Mutating a minibinder against a Nocardiopsis PqqD family protein

The target is a PqqD family protein from Nocardiopsis, possibly a single domain of it: MSGSDPQLRRHHAVYTAADRDGAVLLHSTQNRLYGLNPSAAVLWERLSGGEDPDSVVSALSGLWGVNEERLRADVRGLTDTLVRLGLAVPEGGSR

The starting minibinder is: NNEEKKSKEELEEEIEILKLIIKMIKEKLKKGELDYIPGPEDPGAEEEEEDERNMTKEEIWKKFEKRLKKLEERLKRVEKMLKAQ

Co-folded model of the target and the binder:
């Protein structure tokens, strides 16, 4: 696939409580709670706020001092999971 | 008394969200219906963060109990801020 990854936004039924130790996500129509570790919580806030995944990977790989390619794969896996669970919605349909 | 504070509406919304999440955590703790999203392999994965997919139910339970206490404290702080408006 040669296209760019779509930006995401938070599903409107999802409520978040986050701190330095991670986050709790409530999907209010599914009545499900999900815990996130600190790294996943940071990614959740940036990605669900509509930031471009490539920009997030570049910024955080530098900040965290980690391999960019590895982080990119991790971010792709997380975004796939967030969409599959209905916690985030692809926004890239705009033209 | 024009302080650079969150608006009354922002505080009221935060209180509503915190109350909802706190209620749900209490219900899920009683039923044992707690989920953890498998995180990415954390950038510092050589610590204890091997893989959240391997967390025991007891470990997940303890994390949520700890969060519940923190959220209850946060709720009290936000309620106090609202009263100060």
């Amino acid at each position: 696939m040669s296209g760019s990854d779509p930006q995401l936004r938070r599903h409107h039924a999802v409520y978040t409580a986050a701190d330095r130790d991670g986050a709790v996500l409530l999907h209010s129509t599914q009545n499900r709670l999900y815990g996130l570790n600190p790294s996943a919580a940071v990614l959740w806030e940036r990605l669900s706020g509509g930031e471009d995944p490539d920009s997030v990977v570049s910024a955080l790989s530098g900040l965290w001092g980690v391999n960019e390619e590895r982080l990119r794969a991790d971010v792709r896996g997380l975004t796939d999971t967030l969409v599959r669970l209905g916690l985030a919605v692809p926004e890239g349909g705009s033209r | 008394n024009n302080e650079e504070k969150k608006s009354k509406e922002e505080l009221e919304e935060e209180i509503e969200i915190l109350k909802l999440i706190i209620k749900m955590i209490k219900e899920k703790l009683k039923k044992g219906e707690l989920d953890y999203i498998p995180g990415p392999e954390d950038p510092g994965a050589e610590e204890e963060e091997e893989d959240e997919r391997n967390m025991t139910k007891e470990e997940i339970w303890k994390k949520f109990e700890k969060r519940l206490k923190k959220l209850e404290e946060r709720l009290k702080r936000v309620e106090k801020m609202l009263k100060a408006q």

All structures here are predicted, and each reported effect rests on a computed rating of the interface rather than a measurement.

Problem: What does I17F/A45D do, in the binder's first helix and a loop?

Solution: It ranks far below the starting design. Phe17 lies against target Tyr15 as isoleucine did, but binder Ile21 loses target Thr16. Position 45 makes no lasting contact either way. The bulky ring may displace the helix, though neither mutation is tested alone.

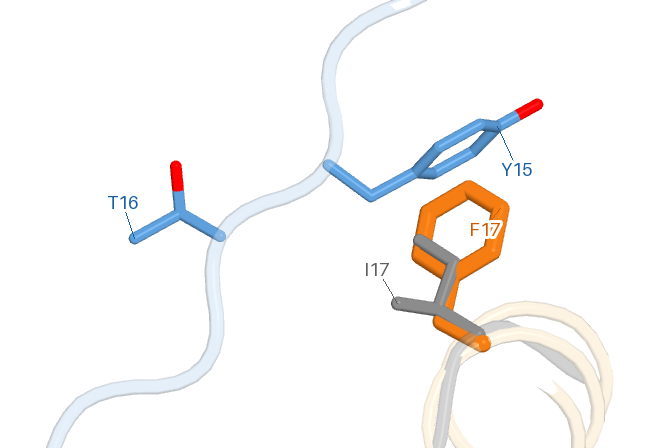
I17F beside target Tyr15 and Thr16, with the old side chain gray, the new one orange and target residues blue. Each close-up shows one of several predicted models, with close polar atoms joined by dashes; the discussion ignores those that don't recur across predictions.

Problem: How does I17W/E52D, another helix and loop pair, fare?

Solution: It comes out far behind in the prediction. Asp52 keeps glutamate's hydrogen bond to target Asn37, and Trp17 reaches target Ala17 as well as Tyr15. However, binder Ile21 loses target Tyr15 and Thr16, again suggesting that a large ring crowds its neighbor.

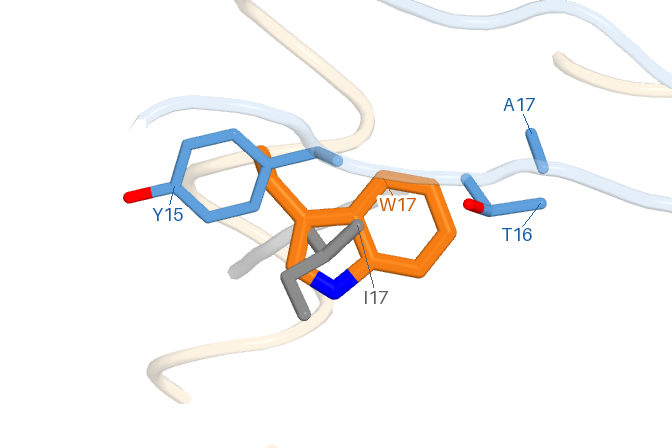
I17W with target Tyr15, Thr16 and Ala17.

Problem: What about R67E, in the second helix?

Solution: It is predicted to impair binding. Arg67 forms a salt bridge with target Asp19 and hydrogen bonds to the backbone of Asp21 and Gly22. Glutamate loses these and brings negative charge close to Asp19, so this acidic loop probably repels it.

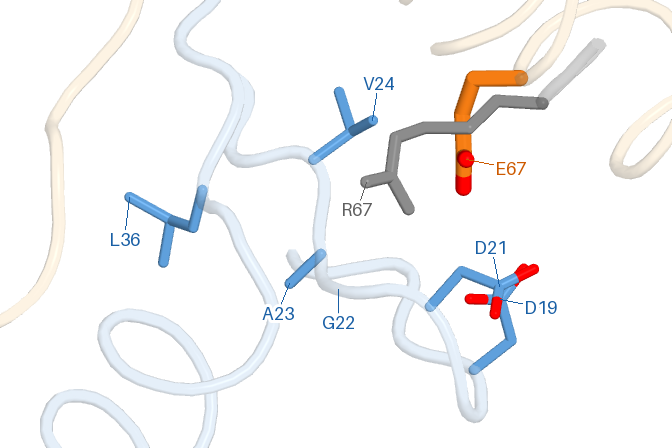
R67E near target Asp19, Asp21 and Gly22.

Problem: What happens with L18G/R67E, one mutation in each helix?

Solution: The pair ranks much lower than the start, and the model cannot place the binder reliably. Binder Leu18 only grazes target Ala17, so glycine may weaken the helix itself, compounding the charge reversal.

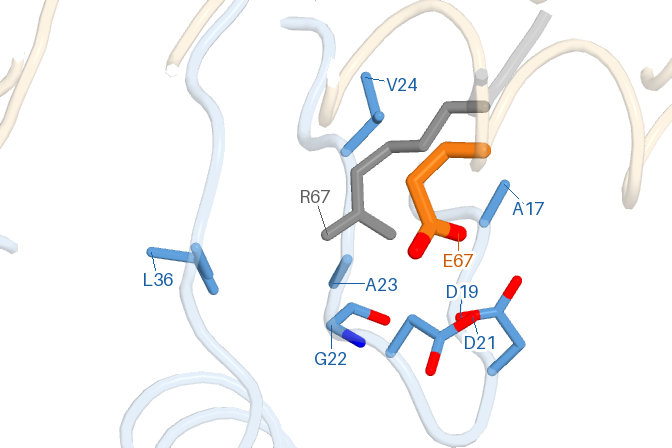
R67E near target Asp19 and Asp21, with the variant laid onto the earlier design's pose.

Problem: How does M24K/R67H, also spanning both helices, compare?

Solution: It comes out ahead in the prediction and becomes the current lead. Lys24 keeps methionine's packing against target Leu26 and Leu33, and its amine adds a hydrogen bond to Asn31. His67 trades arginine's salt bridge for a hydrogen bond to target Asp19 and nestles against Asp19 and Asp21 through Val24. Either mutation could account for the gain.

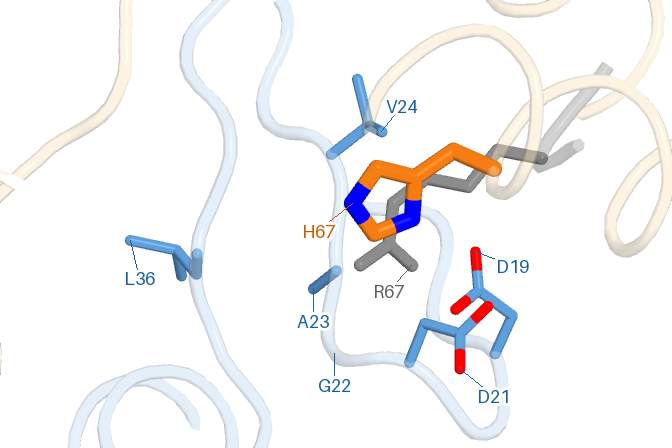
R67H with target Asp19, Asp21, Gly22, Ala23 and Val24.

Problem: What does I21M do in the first helix?

Solution: It is far inferior to the current lead by the score. Ile21 touches target Tyr15, Thr16, Ala17, Val24 and Leu26. Methionine loses Tyr15, and binder Lys24 slips off target Leu33. A compact, branched side chain seems to fit this surface better than a long, flexible one.

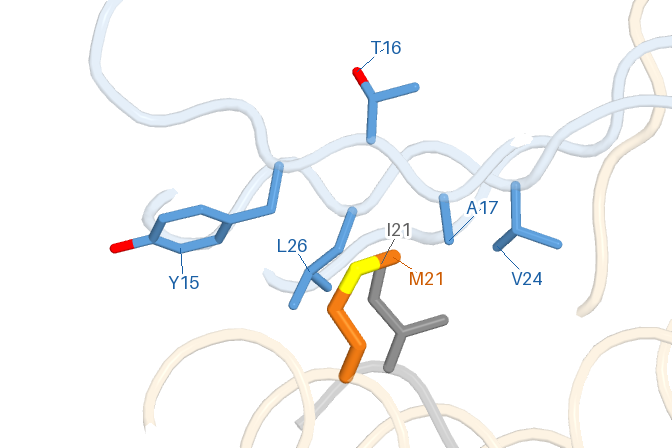
I21M among target Tyr15, Thr16, Ala17, Val24 and Leu26.

Problem: How about Y36N/K66N, in the binder's strand and second helix?

Solution: This ranks lower. Tyr36 rests on target Gly35 and Leu36, which the smaller asparagine hardly reaches. Position 66 only brushes target Asp21 before and after, making the lost aromatic packing the likelier cause.

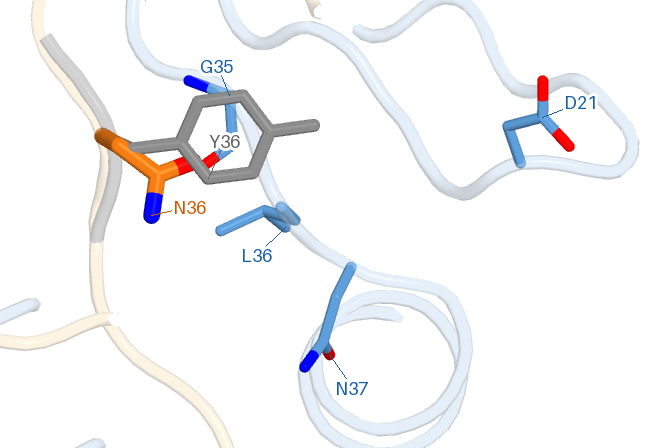
Y36N beside target Gly35, Leu36 and Asn37.

Problem: What comes of K66I/L71M, both in the second helix?

Solution: The prediction is about level, so the current lead stays. Ile66 remains marginal to the interface. Met71 keeps leucine's contact with target Ala17 and swaps Asp19 for Val24, while binder Arg74 loses its hydrogen bond to the target's Ala18 backbone. Another sizeable hydrophobic residue appears acceptable at 71.

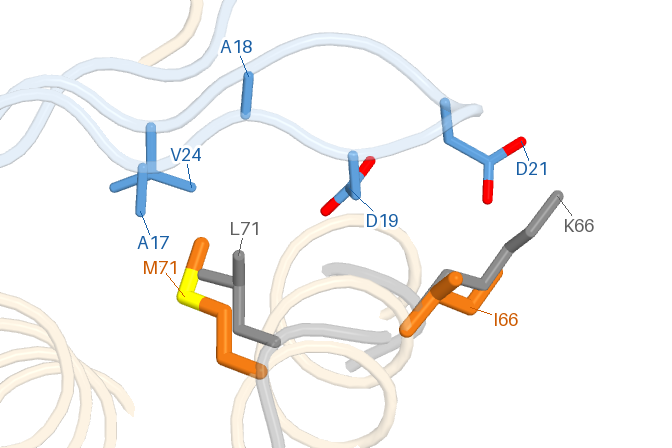
L71M and K66I near target Ala17, Asp19, Asp21 and Val24.

Problem: And H67R/L71G, along the same helix?

Solution: It falls far behind in the prediction. Arg67 restores the salt bridge to target Asp19, but Gly71 has no side chain to cover target Ala17 and Asp19. That gap, glycine's poor helix propensity and the loss of histidine may all contribute.

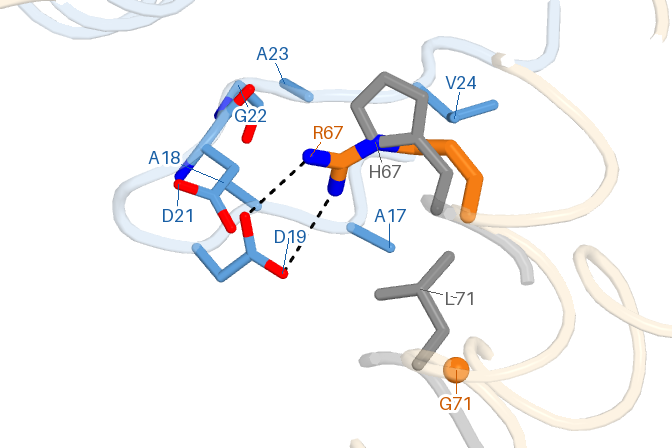
H67R and L71G with target Ala17, Asp19 and Asp21.

Problem: What does K24L/G39L do, in the first helix and the loop after the strand?

Solution: It is predicted to impair binding severely. Leu24 loses lysine's contact with target Leu26 and its hydrogen bond to Asn31. Leu39 packs against target Leu36 and Ala40, where glycine made little contact, yet binder Leu20 and Ile21 both lose target Tyr15. Either mutation might shift the binder's seating.

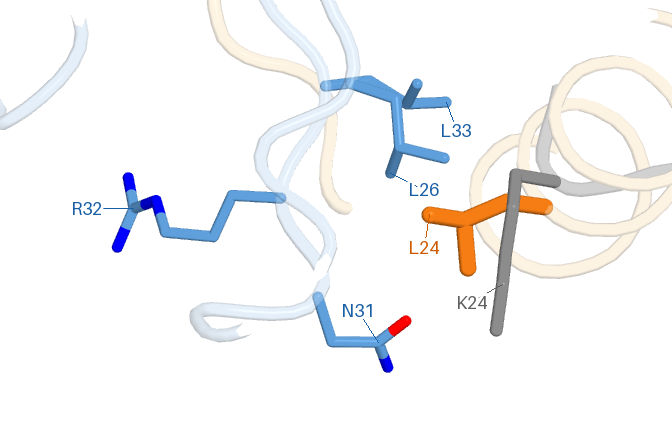
K24L beside target Leu26, Asn31 and Leu33.

Problem: What about K24V alone?

Solution: It ranks about the same and is not kept. The binder's new valine touches target Leu26 and Leu33 without bonding to Asn31. That hydrogen bond therefore looks dispensable, and its loss is unlikely to explain the previous round.

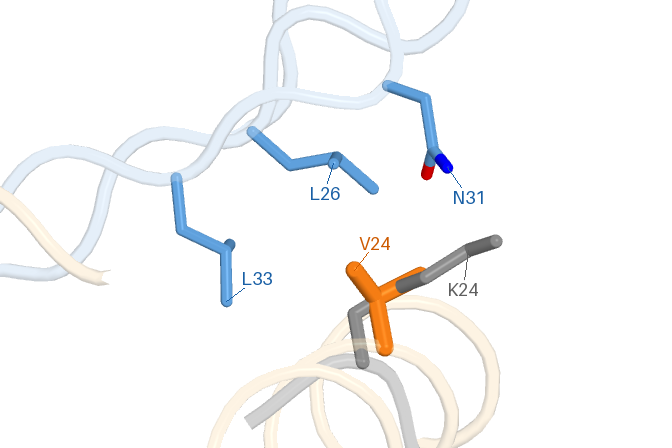
K24V with target Leu26, Asn31 and Leu33.

Problem: How does L20I/I25Y fare in the first helix?

Solution: It is greatly inferior by the score, with no dependable placement of the binder. In the current lead, Leu20 covers target Tyr15 and Leu26, and Ile25 covers target Val24 and Leu33. Tyrosine may be too large there, though the changed branching at 20 could also matter.

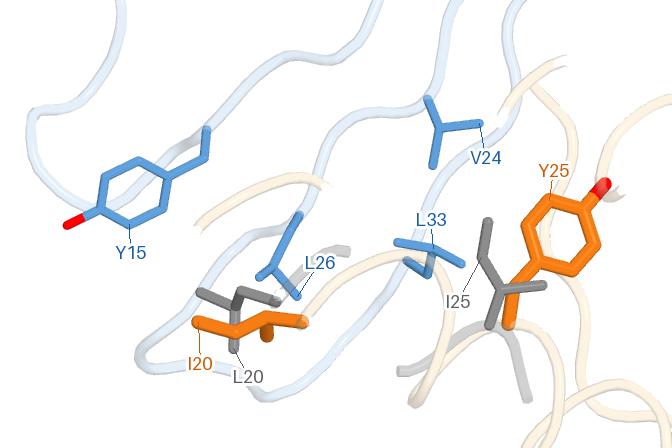
I25Y and L20I with target Tyr15, Val24, Leu26 and Leu33.

Problem: What does L20M do by itself?

Solution: Predicted binding is essentially unchanged, and the current lead stays. Methionine reaches target Tyr15 and Leu26 just as leucine does, so this position seems more accommodating than 21.

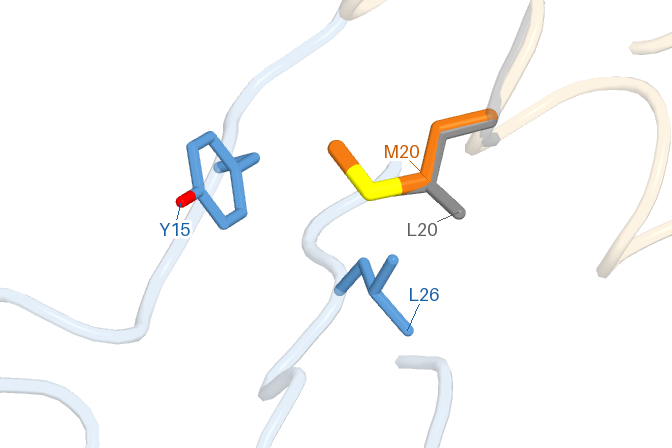
L20M against target Tyr15 and Leu26.

Problem: What happens with I21M/K28Y, both in the first helix?

Solution: The design ranks far lower. Tyr28 preserves lysine's hydrogen bond to the target's Asn31 backbone. Met21 holds target Tyr15 this time but loses Thr16, and binder His67 no longer bonds to target Asp19. Since I21M alone is already very costly, tyrosine's own effect is unclear.

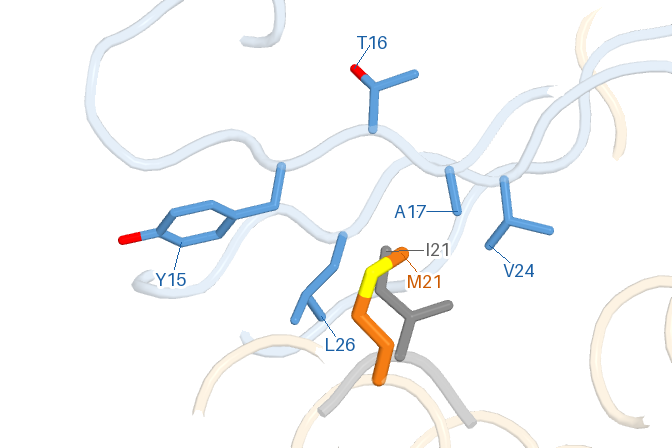
I21M with target Tyr15, Thr16, Ala17, Val24 and Leu26.

Problem: How does F64D/K70R in the second helix compare?

Solution: It comes out far behind, and the predicted binding position is uncertain. In the current lead, Phe64 lies on target Val24, Leu33, Tyr34 and Gly35, while Lys70 touches target Asp19. Putting a charged aspartate on that hydrophobic patch is the more plausible cause, as K70R preserves charge.

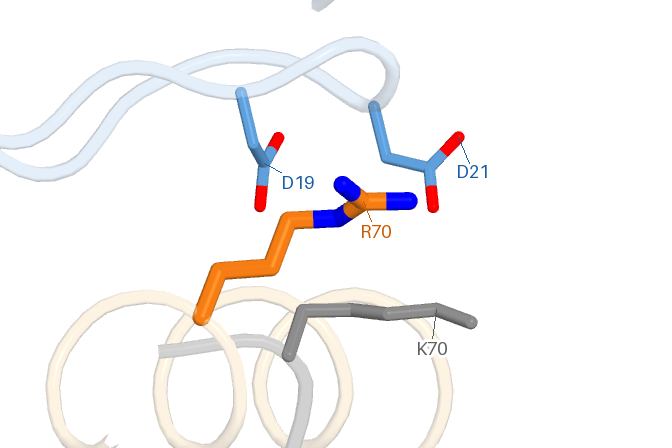
K70R near target Asp19 and Asp21.

Problem: What does the charge reversal K66E do in that helix?

Solution: It roughly ties with the current lead and is not kept. Lys66 scarcely meets target Asp21, and glutamate puts a like charge near it with no evident penalty. Position 66 is probably too peripheral for charge to matter much.

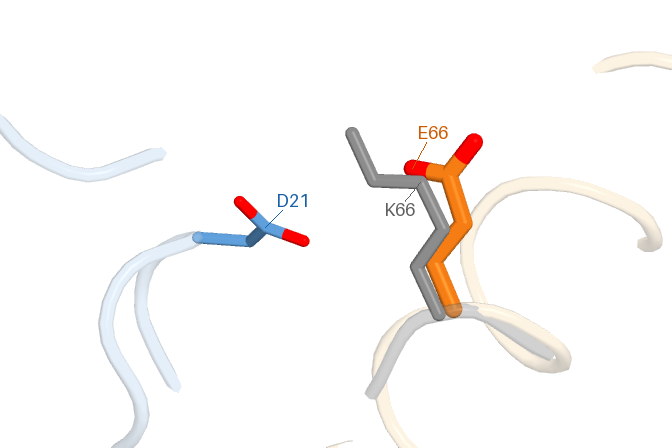
K66E near target Asp21.

Problem: What about K70N, one helical turn along?

Solution: It is predicted to improve binding and becomes the current lead. Lys70 leans on target Asp19. Asparagine keeps that contact, adds Arg20 and hydrogen bonds to Asp21. A short, neutral amide seems to suit this loop, which carries a positive charge between its two acids.

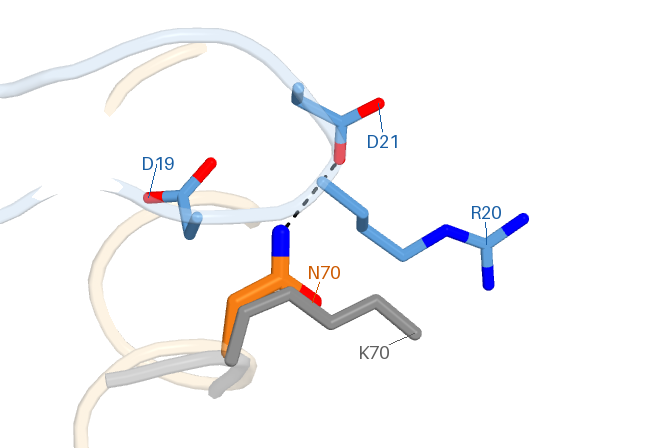
K70N with target Asp19, Arg20 and Asp21.

The best design overall carries M24K/R67H/K70N and ranks far above the start, with a confidently predicted interface: NNEEKKSKEELEEEIEILKLIIKKIKEKLKKGELDYIPGPEDPGAEEEEEDERNMTKEEIWKKFEKHLKNLEERLKRVEKMLKAQ

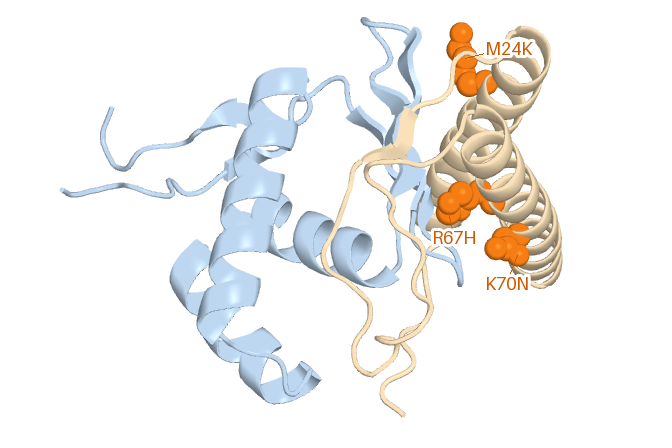
The final complex, with the target pale blue, the binder pale orange and side chains that differ from the start as orange spheres.

The predictions favor a binder that covers the target's Tyr15, Ala17, Val24, Leu26 and Leu33 with well-fitted hydrophobic side chains. That means isoleucine at binder positions 17, 21 and 25, leucine or methionine at 20 and 71, and phenylalanine at 64. Position 24 accepts lysine or valine, both of which reach target Leu26 and Leu33. In the binder's strand, Asp35 and Ile37 pair with the backbone of target Gly35, and an aromatic at 36 appears useful.

At the target's loop from Asp19 to Gly22, the predictions favor compact hydrogen-bonding residues, His67 and Asn70, while binder position 66 is permissive. They disfavor methionine at 21 and glutamate at 67 most clearly. On the evidence of paired mutations, they also argue against large rings at 17 or 25, aspartate at 64 and glycine within the helices.